The starting design is a nanobody that sits across helices, a strand and neighbouring loops of its target, an NADPH-dependent FMN reductase-like domain-containing protein from Methanomicrobiales.

Target sequence: MTRILAINGSPRKRGNTETVLDAFLRGAESAGAEISKITLVDIDHKNCRGCNACHKKGVCILTDDLTPIFEEVMSSDILVLASPIYSMTVTAEMKSFIDRGQFLWAQKFVTKTLSFSPEHLANHIGVYLGTSGQDILHIFDGAFPVVCAFFNDAGFSYTENVLFPGMDQHGGVKGWPESVAKAESEGRRIAGLLNSS

Starting design: QVQLVESGGGLVQAGGSLRLSCAASGFTSGIRTMAWYRQAPGKEREWVAAIIVIGGKTRYADSVKGRFTISRDNAKNTVYLQMNSLKPEDTAVYYCNVKKLQPNRPAEDYWGQGTQVTVSA

The two are predicted to dock like this:
Amino acid sequence: MTRILAINGSPRKRGNTETVLDAFLRGAESAGAEISKITLVDIDHKNCRGCNACHKKGVCILTDDLTPIFEEVMSSDILVLASPIYSMTVTAEMKSFIDRGQFLWAQKFVTKTLSFSPEHLANHIGVYLGTSGQDILHIFDGAFPVVCAFFNDAGFSYTENVLFPGMDQHGGVKGWPESVAKAESEGRRIAGLLNSS
Amino acid sequence: QVQLVESGGGLVQAGGSLRLSCAASGFTSGIRTMAWYRQAPGKEREWVAAIIVIGGKTRYADSVKGRFTISRDNAKNTVYLQMNSLKPEDTAVYYCNVKKLQPNRPAEDYWGQGTQVTVSA
Repeated sequence: MTRILAINGSPRKRGNTETVLDAFLRGAESAGAEISKITLVDIDHKNCRGCNACHKKGVCILTDDLTPIFEEVMSSDILVLASPIYSMTVTAEMKSFIDRGQFLWAQKFVTKTLSFSPEHLANHIGVYLGTSGQDILHIFDGAFPVVCAFFNDAGFSYTENVLFPGMDQHGGVKGWPESVAKAESEGRRIAGLLNSS
Repeated sequence: QVQLVESGGGLVQAGGSLRLSCAASGFTSGIRTMAWYRQAPGKEREWVAAIIVIGGKTRYADSVKGRFTISRDNAKNTVYLQMNSLKPEDTAVYYCNVKKLQPNRPAEDYWGQGTQVTVSA
């Protein structure tokens, strides 16, 4: 059974981003995937302190709500990072989550206790689900390397963007029902890529 | 120069078969997924089938399962779609898609120009 974990970095409850994310997850569930969603503003978490304590044993010294969430990340087949564009990249909430992945980087490159085979990467998909208020050329470009760094550290192939630029000109997601339909269709397709049937 | 060239489309009666080909040239490395999509007039482009290059796993949309088979010739970077038991609702322009991995960026999508498939009643 394909397991999908979605990390919702939007601070707006039931806003544009969460609405299209929920549609994506409905589509994926309709394809037989098991769904989990974490909304970052609902959890208690601390920022990475840059202390490098994880370089010793590959474990972050901070213990908060993110500890079990990273365990869920590592047991998931599909990881969805969902964030609107705030100031040309992902939200502060999403960036704080991504920074806390430093211990995975340390496991790969310092303690050398983590590696991902080509077969693992073939079976683990990273999805960036993005929204923006303005429809500006290249509006998502600042987010791509940020989410890619996390997908690399956690062993997901970053192969999927599900992007909705220009929410403002549509009057938000309520004025853009095609965005909800697209999100649902993409959720069904992407979950289908890993399903055995 | 990256290029995707579809061929094998045409007119066929319901119940018939066609085999589509997509020759992918100019790719040096990094092909992750090869896929077929289709678009009927007035409808959104929809995914039909995919093959993941490493491991060779194939996947299909529910509407074509059991009738269509995707396959790949590794030596030539060519992907095929064998379409059997064709129905009028399979009428569409069929597009080849390649996803190529890139460092520090999302996989890049490449698309062919499409090949017409028309299934008459």

Residues are numbered sequentially along each chain, not by an antibody scheme. The binder's CDR1 and CDR2 meet the target around A122 and L193, while CDR3 lies along target residues Y158 to E160. Every structure and outcome here comes from computer prediction, and none has been measured in an experiment.

What does K100->E do in CDR3? The design is expected to bind about as well as the start, which remains the current lead. Neither side chain keeps a steady contact with the target, which probably explains why reversing the charge matters so little.

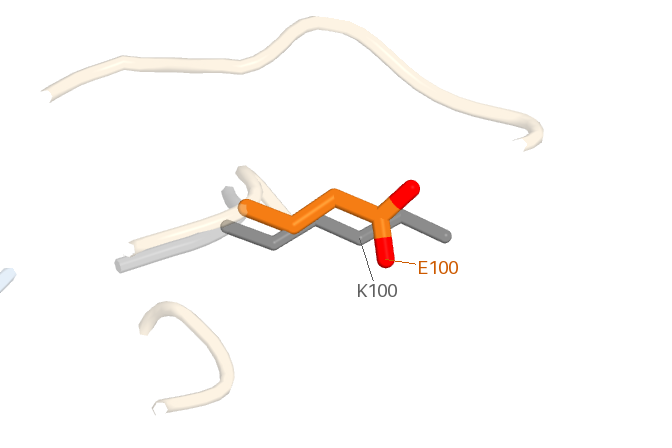
K100->E, with no target residue near enough to draw; close-ups show the old side chain in gray, the new in orange and target residues in blue. Throughout, dashed lines are the polar contacts of just the one model drawn; the description keeps to bonds found in a majority of the models.

How does A50->W/R59->V fare in CDR2? It is expected to be a weaker binder and is set aside. Binder A50 only grazes target L193, while R59 lies against the L193 to N195 stretch and hydrogen bonds to its backbone. The new design has no reliable pose, so crowding by tryptophan is only a guess, and neither swap can be singled out.

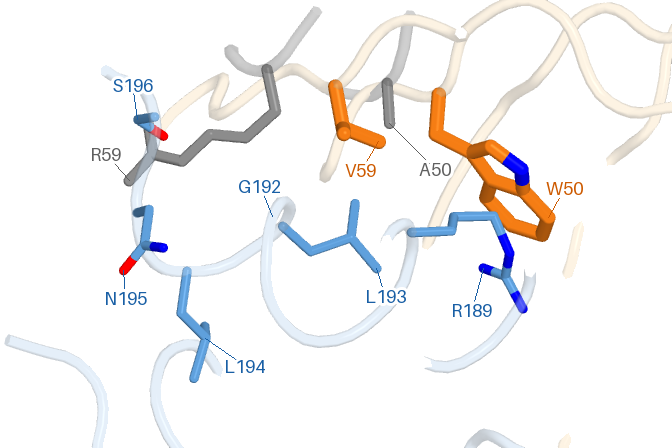
A50->W/R59->V with target R189 and G192 to S196.

What about T33->R in CDR1? A weaker binder is predicted, and the start stays. The threonine has no steady target contact, and the arginine design cannot be placed with confidence. A long, charged side chain may not fit here, but no contacts are available to confirm that.

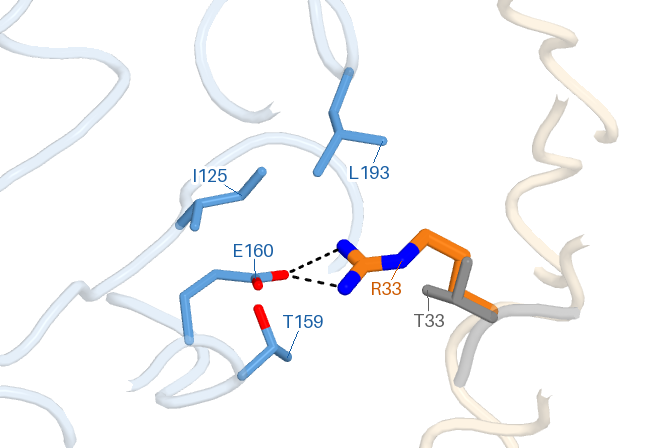
T33->R with target I125, T159, E160 and L193.

What happens with N104->W in CDR3? This design is expected to be a stronger binder and becomes the current lead. The asparagine only brushes target P145, C148 and N152, whereas tryptophan rests against P145, C148 and A149. Its broad ring likely suits this nonpolar helix face, which a small polar side chain leaves mostly uncovered.

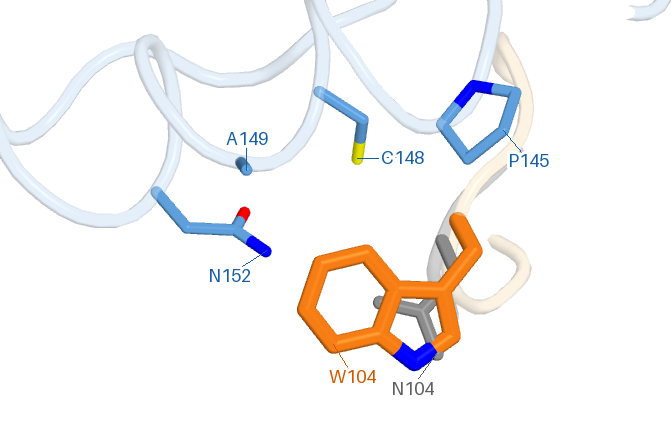
N104->W with target P145, C148, A149 and N152.

With W104 in place, what does P106->A do? The prediction is a much stronger binder, so this swap is kept too. Proline touches target F144, Y158 and N161, while alanine touches Y158 and E160. These contacts alone do not explain so large a gain. Removing the rigid ring may let CDR3 settle more comfortably along the target.

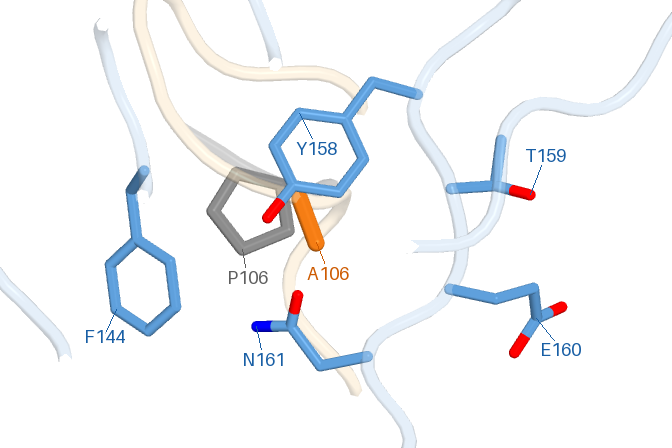
P106->A with target F144 and Y158 to N161.

How does R32->M/R59->F compare? It is expected to be a much weaker binder, and the current lead stands. Binder R32 hydrogen bonds to the backbone of target L121 and A122, while methionine only leans on A122, S157 and T159. Phenylalanine keeps R59's contact with target L193 to N195 but loses its backbone bond to N195. The lost bonds may contribute, though the two swaps cannot be separated.

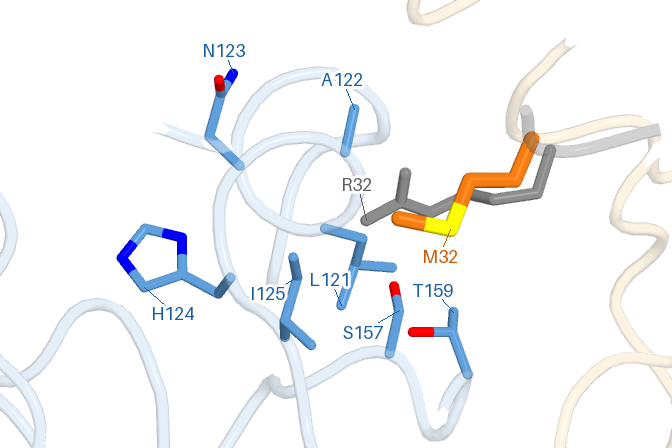
R32->M with target L121 to I125, S157 and T159.

What follows from R105->A/A106->G in CDR3? Predicted binding is much weaker, so neither swap is kept. Binder R105 forms a salt bridge with target D141 and lies against F144, but alanine only skims F144 and Y158. Glycine hardly reaches Y158, and binder I52 also loses touch with target A122. Together the swaps probably leave the target's aromatic rings poorly covered and the loop looser.

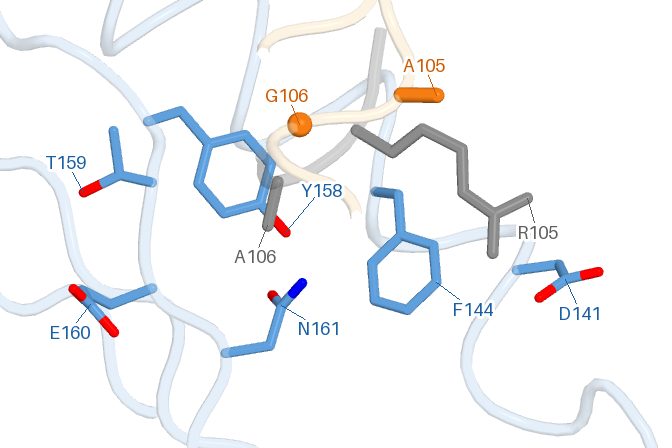
R105->A/A106->G with target D141, F144 and Y158 to N161.

And I54->A/L101->S, in CDR2 and CDR3? This is expected to be a much weaker binder and is dropped. In the current lead, I54 sits against target P118 and A122, and L101 lightly touches T159. Both swaps remove hydrophobic bulk, but without a dependable pose the contacts cannot show which matters more.

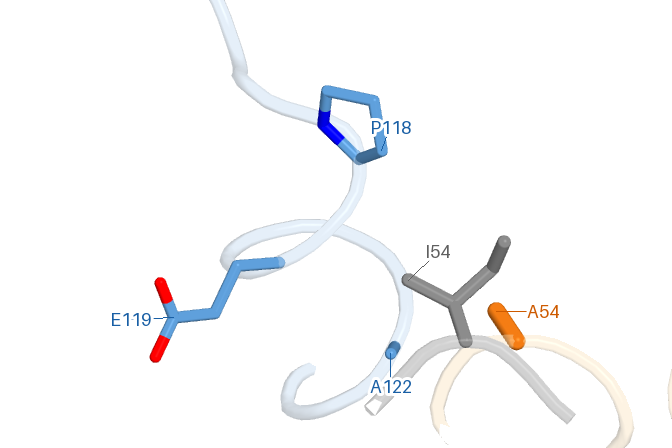
I54->A with target P118, E119 and A122.

What is the effect of K99->Q in CDR3? A weaker binder is expected, so lysine stays. K99 hydrogen bonds to the backbone of target T159 and forms a salt bridge with E160, despite lying near the positive R189. Glutamine keeps the backbone bond but offers E160 only a neutral hydrogen bond, and binder R32 loses its bond to target L121. The charge pair seems worth more than relief from R189.

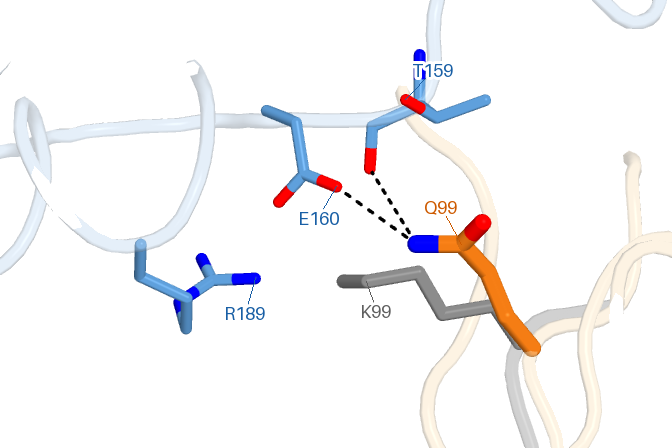
K99->Q with target T159, E160 and R189.

What does I54->A do alone? It is expected to be a weaker binder, and the current lead is unchanged. Alanine scarcely reaches target P118 and A122, which suggests that this nonpolar spot needs a larger side chain. The loss is smaller than with I54->A/L101->S, so L101->S probably added to that earlier decline.

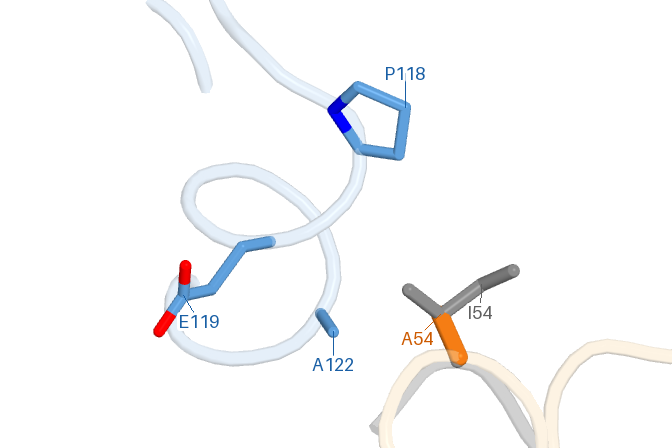
I54->A alone with target P118, E119 and A122.

How does R105->E/A106->T perform? A much weaker binder is predicted, and the pair is discarded. There is no trustworthy pose to compare with R105's contacts to target D141 and F144, or A106's to Y158 and E160. Glutamate could repel D141, and branched threonine could crowd the loop, but both ideas are inferences.

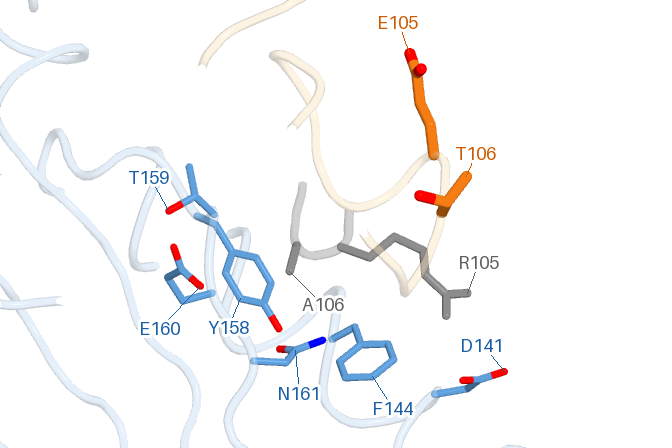
R105->E/A106->T laid onto the current lead's pose, with target D141, F144 and Y158 to N161.

What comes of K57->R/R59->S in CDR2? The design is expected to be a much stronger binder and takes over as the current lead. K57, hydrogen bonded to target N123 at the start, only grazes it by this stage. Arginine bonds to both N123 and the backbone of L194, and also rests on L194. Serine at 59 gives up the bond to N195 and touches only L193. Arginine's forked tip may bridge the two target segments while serine makes room, but the gain belongs to the pair.

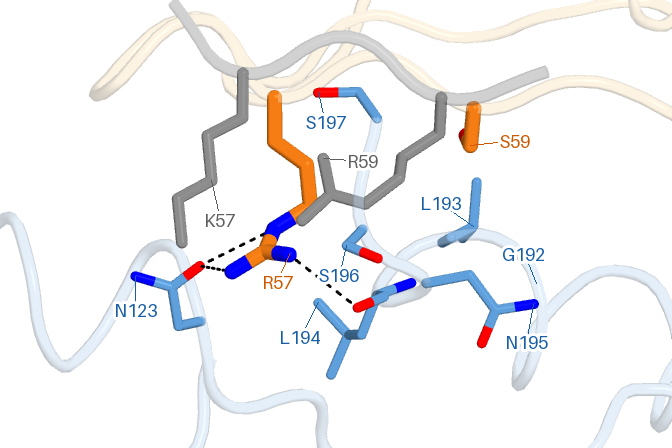
K57->R/R59->S with target N123 and G192 to S197.

Where does R32->K/A106->R leave the design? It is expected to be a much weaker binder, so the current lead holds. Lysine touches target S157 and T159 but, like methionine, lacks R32's backbone bonds to L121 and A122. Arginine at 106 spreads over target Y158 to N161, while binder W104 loses P145 and C148, and R105 loses its salt bridge. The bulk may displace CDR3, though either swap could drive the decline.

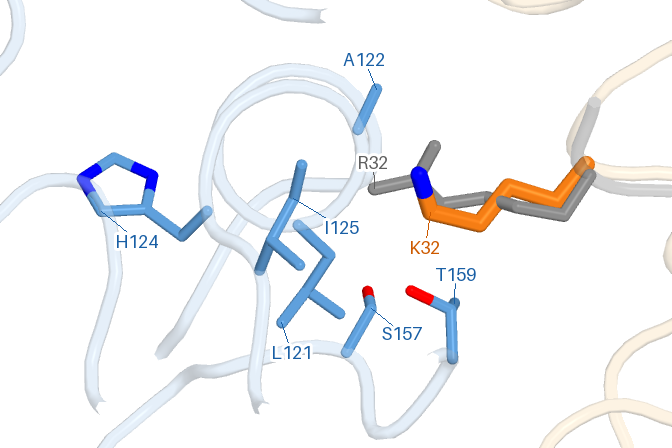
R32->K with target L121, A122, H124, I125, S157 and T159.

What does R105->H change? Predicted binding is about the same, and R105 is retained. Histidine stays against target F144 without the salt bridge to D141, and binder A106 gains a contact with target N161. The salt bridge therefore looks dispensable, and covering F144 may be the more important job.

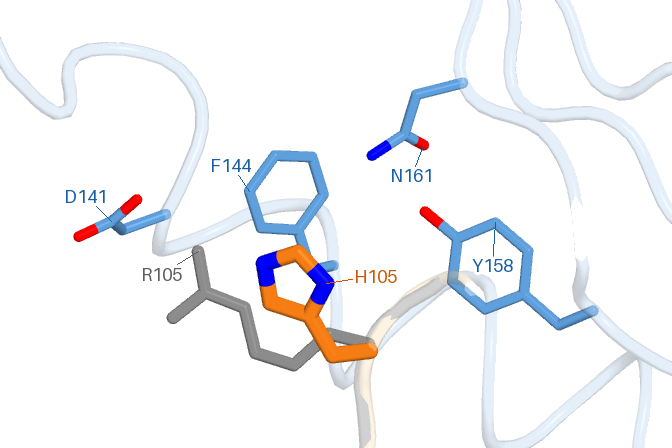
R105->H with target D141, F144, Y158 and N161.

How about I54->Y/T58->S in CDR2? This design is expected to be a comparable binder and is not carried forward. Tyrosine keeps the contacts with target P118 and A122 and adds E119. Serine, like threonine, only brushes target N195 and S197. Position 54 seems to tolerate a large ring, with no evident benefit in this pairing.

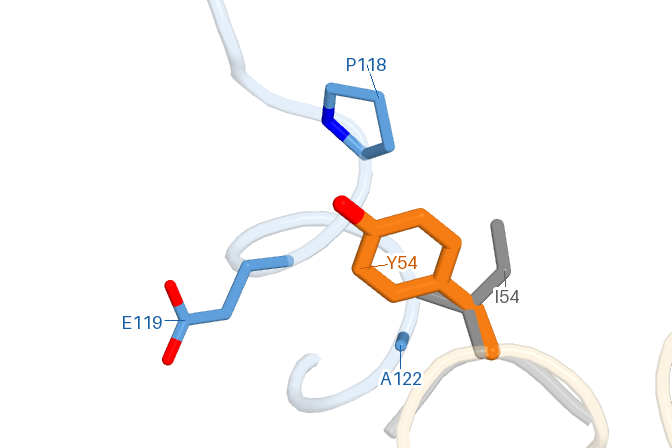
I54->Y with target P118, E119 and A122.

What results from R57->P? It is expected to be a weaker binder, so arginine stays. Proline cannot donate hydrogen bonds and loses the links to target N123 and L194. Elsewhere, framework Y37 gains a hydrogen bond to target R189 and W47 touches G192, apparently without making up the loss. This supports a direct role for R57.

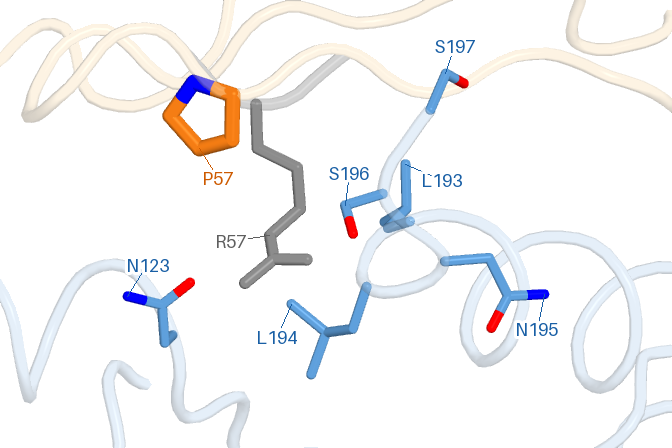
R57->P with target N123 and L193 to S197.

The best design overall carries K57->R/R59->S/N104->W/P106->A. It has a confidently modelled interface and is expected to be a much stronger binder than the start.

Final design: QVQLVESGGGLVQAGGSLRLSCAASGFTSGIRTMAWYRQAPGKEREWVAAIIVIGGRTSYADSVKGRFTISRDNAKNTVYLQMNSLKPEDTAVYYCNVKKLQPWRAAEDYWGQGTQVTVSA

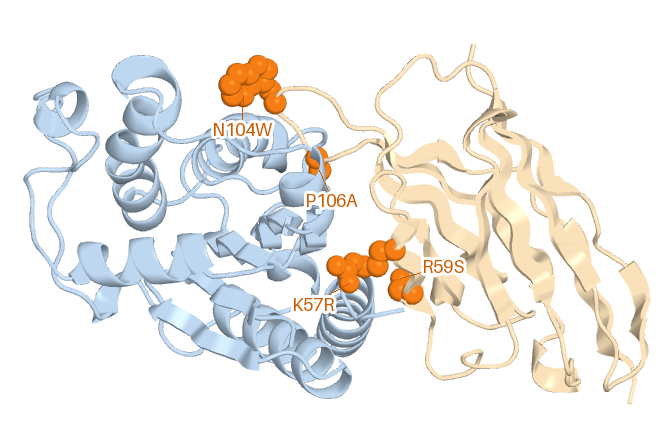
The whole final complex, with the target in pale blue, the binder in pale orange and side chains that differ from the start as orange spheres.

In CDR3, the predictions favor a large aromatic at 104 for target P145, C148 and A149, and lysine at 99 for E160. They favor arginine or histidine at 105 against F144, and alanine at 106 beside Y158, where binder A107 makes a backbone hydrogen bond. In CDR1 and CDR2, they favor arginine at 32 for the backbone of target L121 and A122, and a sizeable hydrophobic or aromatic side chain at 54 for P118 and A122. Arginine at 57, linking N123 and L194, is favored together with serine at 59. Framework Y37 and W47 complete the modelled interface around target R189 and L193.

The predictions argue against arginine at 33, alanine at 54, proline at 57 or 106, and glutamine at 99. Replacing R32, adding tryptophan at 50, shrinking L101, putting alanine or glutamate at 105, and putting glycine, threonine or arginine at 106 also look unfavorable, although those swaps were seen only in pairs.